A lone tryptophan sits among the β-strands of this target, a single-stranded DNA-binding protein from Bacillota, on a face rich in aromatic and charged side chains. The binder is a three-helix miniprotein of 67 residues. All structures and binding effects here are computed, and none is measured.

Target: MNNVCMSGRLAVVPEIKITKSGKEVVNATIAINRNRKDANGARIADFFDFTVWGQTAEYLAKFADKGARIEISGALRQQKYTNVAGQIVYSVYIEVGSLEIIDYKENKENKAESKPASSDGPNYLTGAPVDIPDDGMPF

Starting binder: HPERILSPEEFAEAMESARNERMDRVIGKVDDEEIVRIWSRFFHIFQEMLASGNRSLEELEREAKQI

Modelled complex:
Amino acid sequence: MNNVCMSGRLAVVPEIKITKSGKEVVNATIAINRNRKDANGARIADFFDFTVWGQTAEYLAKFADKGARIEISGALRQQKYTNVAGQIVYSVYIEVGSLEIIDYKENKENKAESKPASSDGPNYLTGAPVDIPDDGMPF
Amino acid sequence: HPERILSPEEFAEAMESARNERMDRVIGKVDDEEIVRIWSRFFHIFQEMLASGNRSLEELEREAKQI
């Protein structure tokens, strides 16, 4: 059995891409707080890559902004490549079978263009914590 | 010139920009496995460079060219 289920926040803007075969895909990252802090008082979050296909990809891209709460279930998949140093690098991602958006983006066609939002979700590239302001610490 | 080490925020922006540019070039051009692999490679080099503390633009560009 190969199945994972997790709840977290979308760490990237979900964008539809099309593969050579014409399949729709979203590649994204989920951020999950560990409910504890590091030595500097910053929240600790884990970040996991995931991939969704087809209608699920359309659903995610249409209805979620970066930082949206989501729930996913799927299977762990492994990929590998050779880096510039000649080493084989293994990576793991979640191939999503089911996804639910908890925080739907508002319909913003009438409101959004005065300030296209900075994301209020985590920046997975810096390892920034998921923003739940219980202690108010900036990072 | 002592260093070109980016702040974490600058580094995240540079990485996101490089990834977005690469992902835009693959629309309709790569198979299902390869599009996932490209995404995963950016995630991996980002984590690796954060862990090493080497947030240089030169290193980012060199790594991104291999993807």

Swaps always refer to binder residues. Each variant is built on and compared with the reference, the best design so far.

## Variant 1

Problem: G28 in the binder's loop shares a backbone hydrogen bond with target I18, and R41 rests on target Y81. What does G28P+R41G do?

Solution: Computed binding goes down sharply, and no reliable complex emerges. Proline cannot donate a backbone hydrogen bond and glycine offers Y81 no side chain, so either could be responsible.

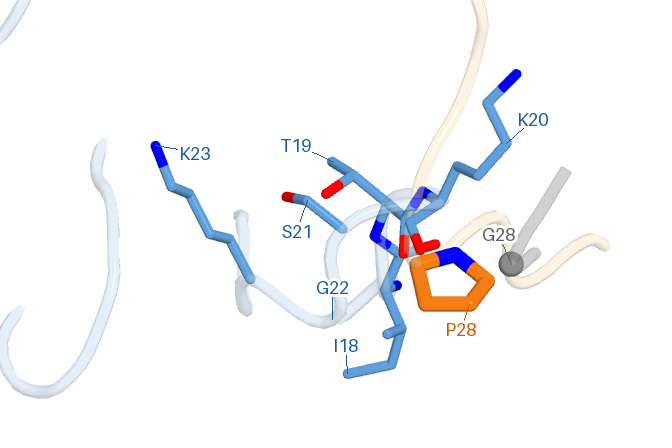
G28P near target I18 to K23, with the old residue gray, the new one orange and target residues blue. Here and below, any dashes link polar atoms that lie close in one sampled model; the description keeps to bonds found in a majority of the models.

## Variant 2

Problem: V30 pairs backbones with target K20, while D31 grazes target T19 and K20. How does V30E+D31Q fare?

Solution: It is predicted to bind far worse, with no dependable placement. The new side chains may unsettle the loop's backbone pairing.

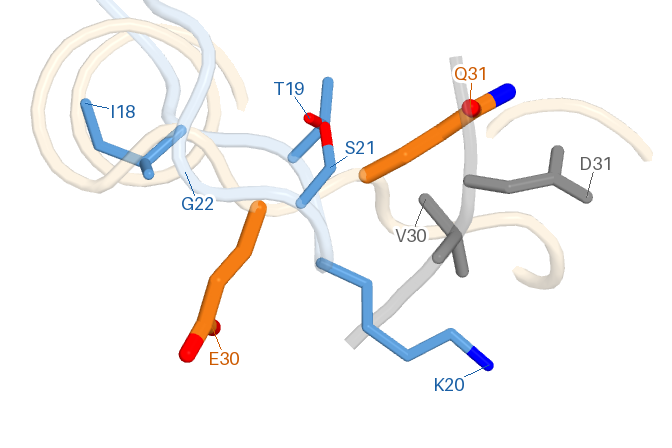
V30E+D31Q overlaid on the reference, beside target I18 to G22.

## Variant 3

Problem: R19 hydrogen-bonds to target Y124, and V26 brushes target I18. What follows from R19Q+V26A?

Solution: Predicted binding is reduced, and the binder's position becomes uncertain. Glutamine may lack the reach or charge that arginine supplies.

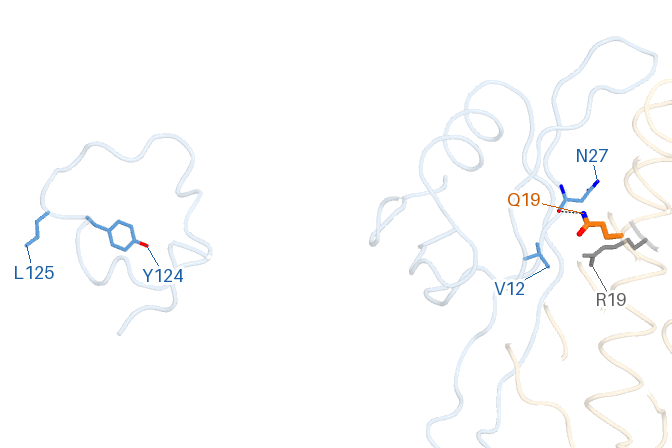
R19Q with target V12, N27, Y124 and L125.

## Variant 4

Problem: D24 forms a salt bridge with target K17 near the like-charged target E15. I27 also touches K17, and D31 skims the target. What about D24E+I27L+D31G?

Solution: The variant is much less likely to bind, by the model, and finds no clear fit. Two swaps preserve chemistry, so shape around K17 or added loop flexibility may matter.

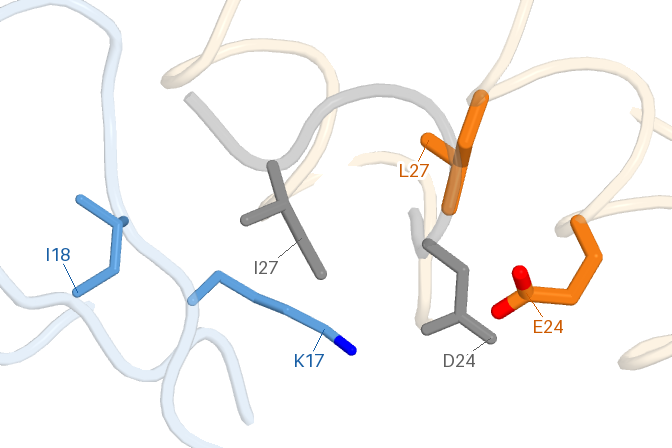
D24E and I27L overlaid on the reference, beside target K17 and I18.

## Variant 5

Problem: E33's backbone hydrogen-bonds to target Q79, while E63 has no lasting contact. What does E33R+E63N bring?

Solution: It is predicted to be strongly deleterious, leaving no trustworthy complex. A backbone bond needs no particular side chain, so the contacts do not explain this.

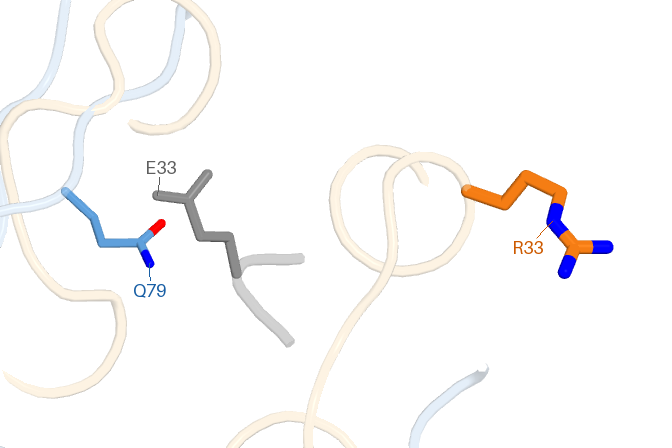
E33R overlaid on the reference, beside target Q79.

## Variant 6

Problem: V36 lies against target T51 and Y93, while A14 makes no regular contact. What happens with A14V+V36I?

Solution: Computed binding goes up, and this becomes the reference. I36 keeps both partners and reaches target Q79, while V14 stays off the interface. Isoleucine's extra carbon plausibly fills space, though neither swap is tested alone.

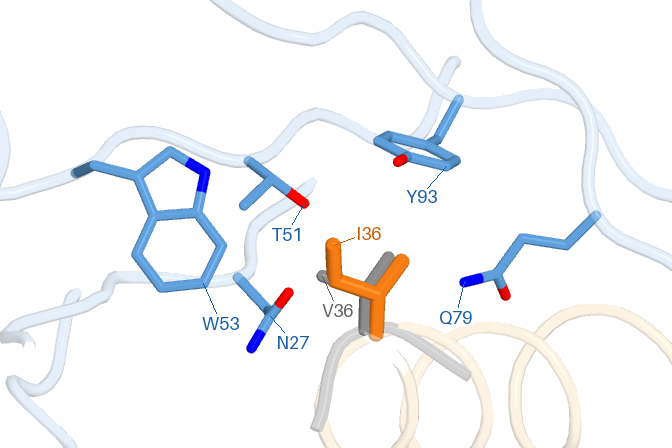
V36I among target T51, W53, Q79 and Y93.

## Variant 7

Problem: G28 bonds to the backbone of target I18. W39 covers target V12, N27, A28 and D49, hydrogen-bonding to the last. How does G28D+W39Q compare?

Solution: Predicted binding is greatly reduced, with no settled arrangement. Glutamine can hydrogen-bond but probably cannot replace the broad ring, and aspartate may also disturb the loop.

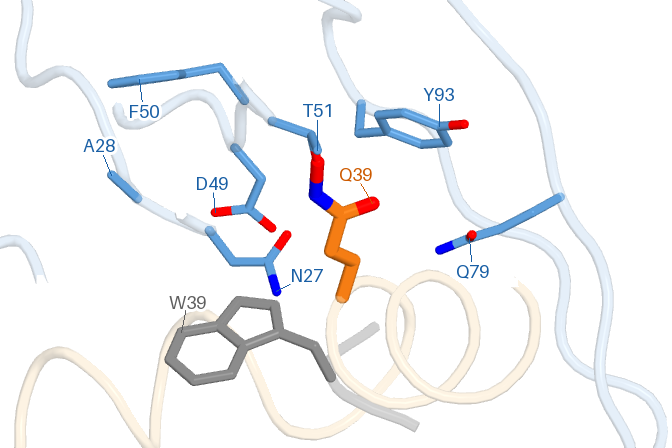
W39Q with target N27, D49, T51 and Y93.

## Variant 8

Problem: E16 forms a salt bridge with target K66, while E9 and S17 have no persistent partners. What does E9Y+E16Q+S17R do?

Solution: It is predicted to bind far better and becomes the reference. Y9 lies on target A31 and F47, Q16 touches target V12 and bonds to the backbone of target N27, and R17 stays free. The binder shifts: P8 meets F47 and R19 bonds to target N27 and T29, while G28, V30 and D32 lose hydrogen bonds. A new aromatic anchor may help, but the three swaps share the credit.

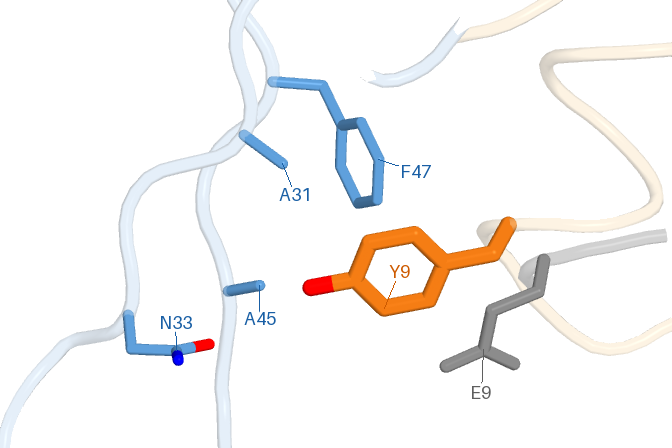
E9Y near target A31 and F47, with the old binder overlaid on the new position.

## Variant 9

Problem: I27 touches target K17 and I18, and F43 spans target F47, F48 and D49. What comes of I27L+F43W?

Solution: Computed binding goes down steeply. L27 keeps its partners, while W43 adds target T29 and a hydrogen bond to the backbone of target V92. These contacts do not explain the drop, though the larger ring may fit awkwardly.

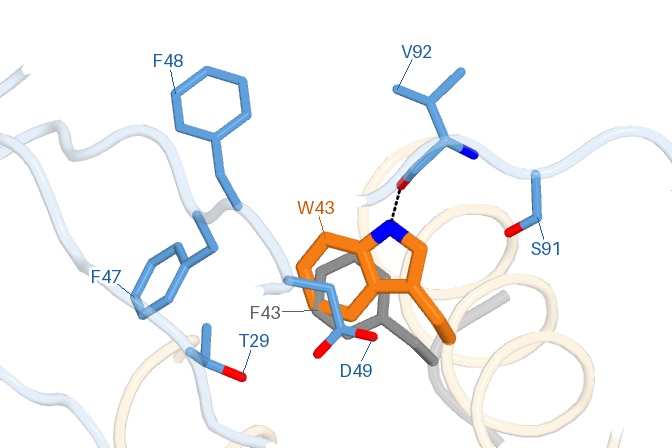
F43W with target T29, F47 to D49 and V92.

## Variant 10

Problem: E13 makes a salt bridge with target K66, and F46 leans on target F47. Where does E13N+F46Y lead?

Solution: The variant is predicted to bind much worse. N13 touches target V12 and K66 and bonds to the backbone of target A11, while Y46 stays on F47. The lost charge pair or a poorly accommodated hydroxyl could be the cause.

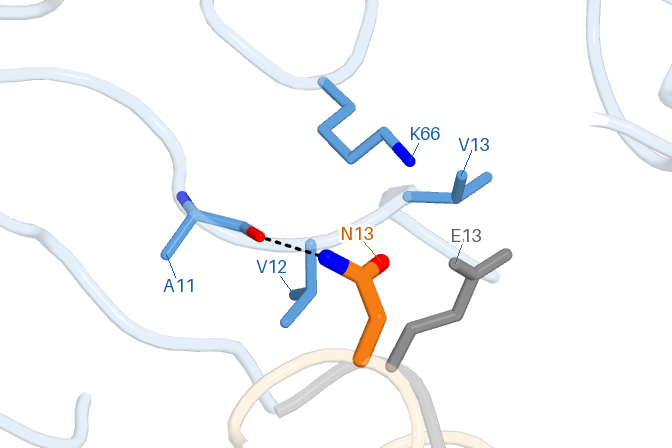
N13 in place of E13, beside target A11, V12 and K66.

## Variant 11

Problem: D32 pairs with the charge of target K23 and touches the tryptophan, target W53. E33 just reaches target Q79. What about D32L+E33H?

Solution: The pair is predicted to be highly deleterious, and the model cannot place the binder reliably. Leucine might suit a tryptophan, but it forfeits the salt bridge, a plausible cost.

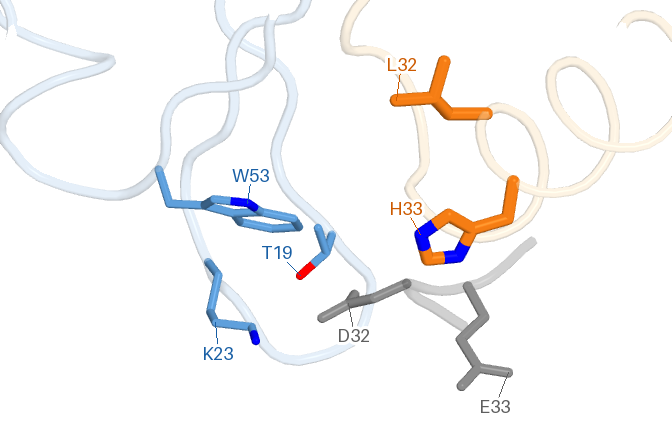
D32L+E33H overlaid on the reference, near target T19, K23 and W53.

## Variant 12

Problem: N20 hydrogen-bonds to target E15 and touches target K17, while R37 rests on target Y81. How does N20Q+R37S fare?

Solution: Predicted binding is sharply reduced. Q20 bonds to K17 instead, and S37 leaves Y81, only grazing target Q79. The loop regains hydrogen bonds, but R19 loses target N27 and W39 loses target V25, which may matter more.

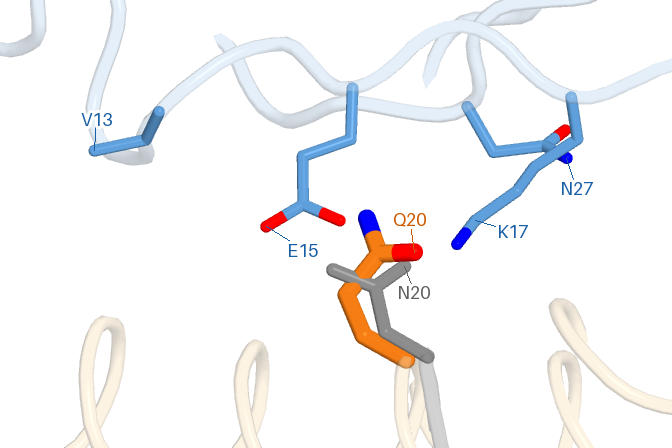
N20Q with target E15, K17 and N27.

## Variant 13

Problem: R19 hydrogen-bonds to target N27 and T29 and forms a salt bridge with target D49. I35 contacts target T19. What does R19Y+I35N do?

Solution: It is far less likely to bind, by the model. Both new residues bond to N27, and N35 still touches T19, but position 19 loses T29 and D49. A neutral ring probably cannot replace arginine's charged network.

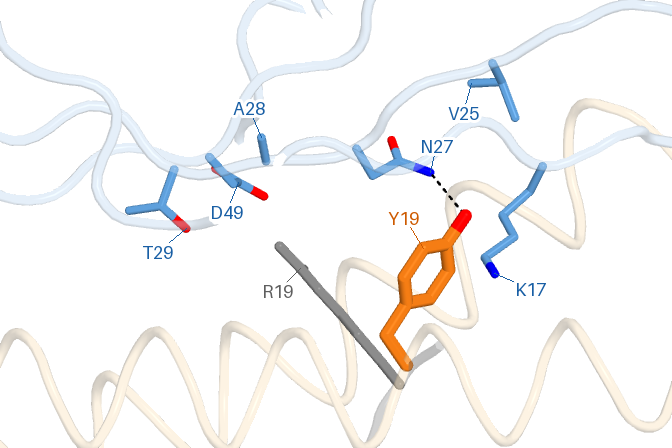
R19Y with target K17, N27, T29 and D49.

## Variant 14

Problem: E13 pairs with target K66, and E33 lightly touches target Q79. What follows from E13R+E33L?

Solution: Computed binding goes down. R13 bonds to the backbone of target A11 and touches target V12 and K66, while L33 remains marginal. As with N13, the salt bridge is gone, which may contribute.

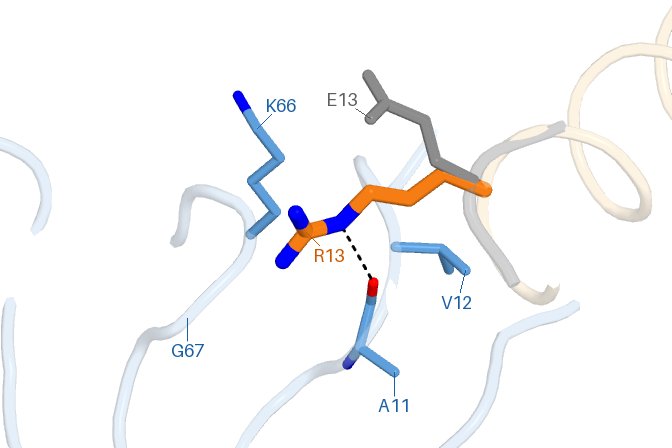
E13R beside target A11, V12 and K66.

## Variant 15

Problem: G28 now only skims target K20, and S40 sits against target Q79. What happens with G28R+S40G?

Solution: Predicted binding is improved, making this the reference. R28 lies along target I18 and bonds to its backbone, while G40's backbone bonds to target S91. I36 loses target T51 and Q79, and R37 loses target Y81. Arginine may secure the loop while glycine lets the helix approach, but their effects are not separated.

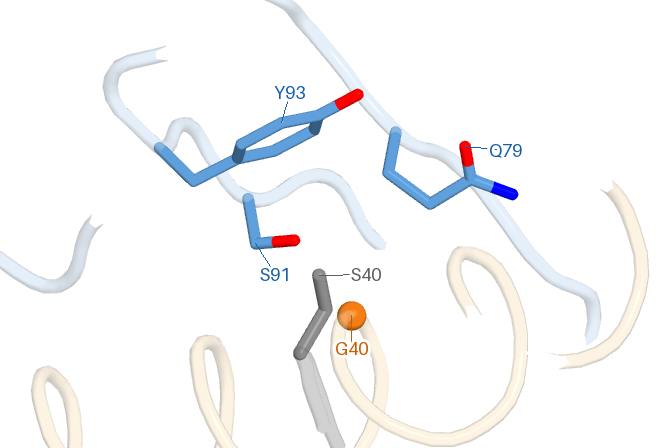
S40G with target Q79, S91 and Y93.

## Variant 16

Problem: H44 touches target Y81 and V89 and bonds to the backbone of target Y90. Q47 bonds to the backbone of target F47. How does H44F+Q47Y compare?

Solution: It is predicted to bind far worse. Y47 keeps its bond and adds packing on F47, but F44 retains only V89. Phenylalanine lacks histidine's hydrogen-bonding nitrogens, a likely cost.

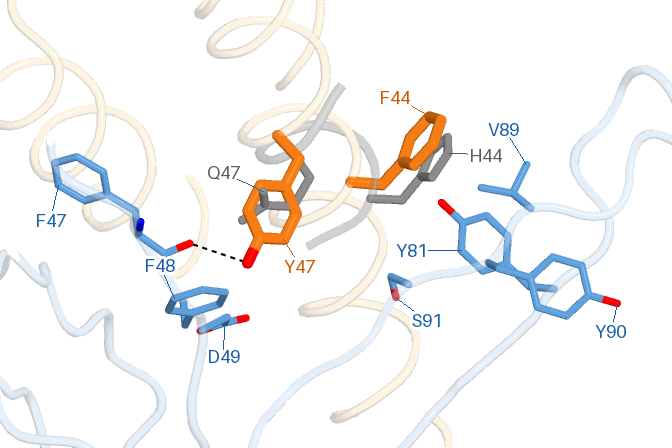
H44F+Q47Y with target F47, Y81, V89 and Y90.

## Variant 17

Problem: E13 both touches target K66 and pairs with its charge, while R28 holds target I18. What does E13D+R28D bring?

Solution: The change is predicted to be deleterious. D13 keeps the salt bridge without the packing, and D28 releases I18, merely brushing target K20. Both side chains may be too short.

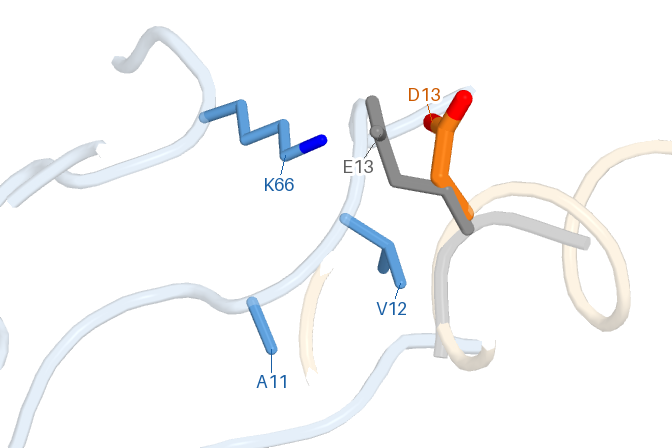
E13D beside target A11, V12 and K66.

## Variant 18

Problem: N20 engages target E15 and K17, I35 touches target T19, and W39 covers target V25, N27 and T51. What about N20S+I35V+W39N?

Solution: Computed binding goes down heavily, and no credible complex forms. All three side chains shrink, and losing the tryptophan may cost most, as W39Q also suggests.

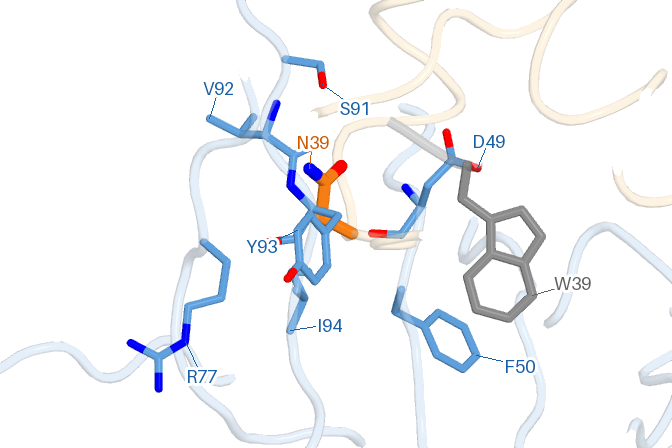
W39N overlaid on the reference, near target D49, F50 and Y93.

## What the target wants

The best design is variant 15, which carries E9Y+A14V+E16Q+S17R+G28R+V36I+S40G. It is predicted to bind far better than the start, with a confidently modelled interface.

Final binder: HPERILSPYEFAEVMQRARNERMDRVIRKVDDEEIIRIWGRFFHIFQEMLASGNRSLEELEREAKQI

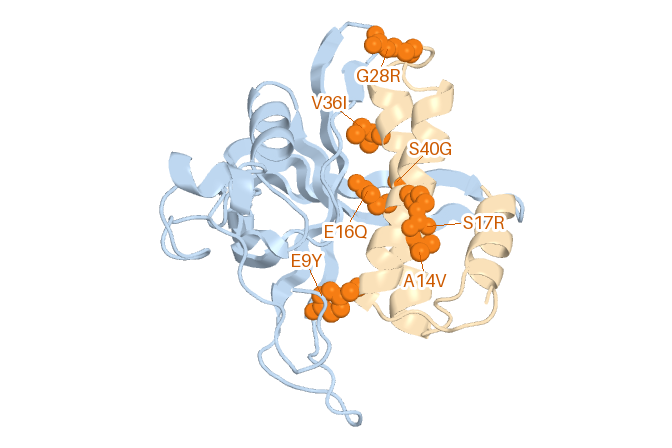
The final complex, with the target pale blue, the binder pale orange and side chains that differ from the start as orange spheres.

The predictions favor aromatic cover across the target's strands: binder Y9 and F46 around target F47, W39 over target V25, N27 and T51, and F43 against target D49 and Y93. Isoleucines at binder positions 35 and 36 meet target T19 and Y93, with glycine at 40 close to target S91.

They also favor matched charges, with binder R19 facing target D49, and acidic E13, D24 and D32 facing target K66, K17 and K23. Binder Q16, R28 and H44 supply hydrogen bonds to the target's backbone, and N20 bonds to target E15.

Since swaps come in groups, each preference is an inference. The predictions argue against shrinking W39, removing those charges, placing proline or aspartate at 28, and assuming that a larger ring or a similar side chain is safe.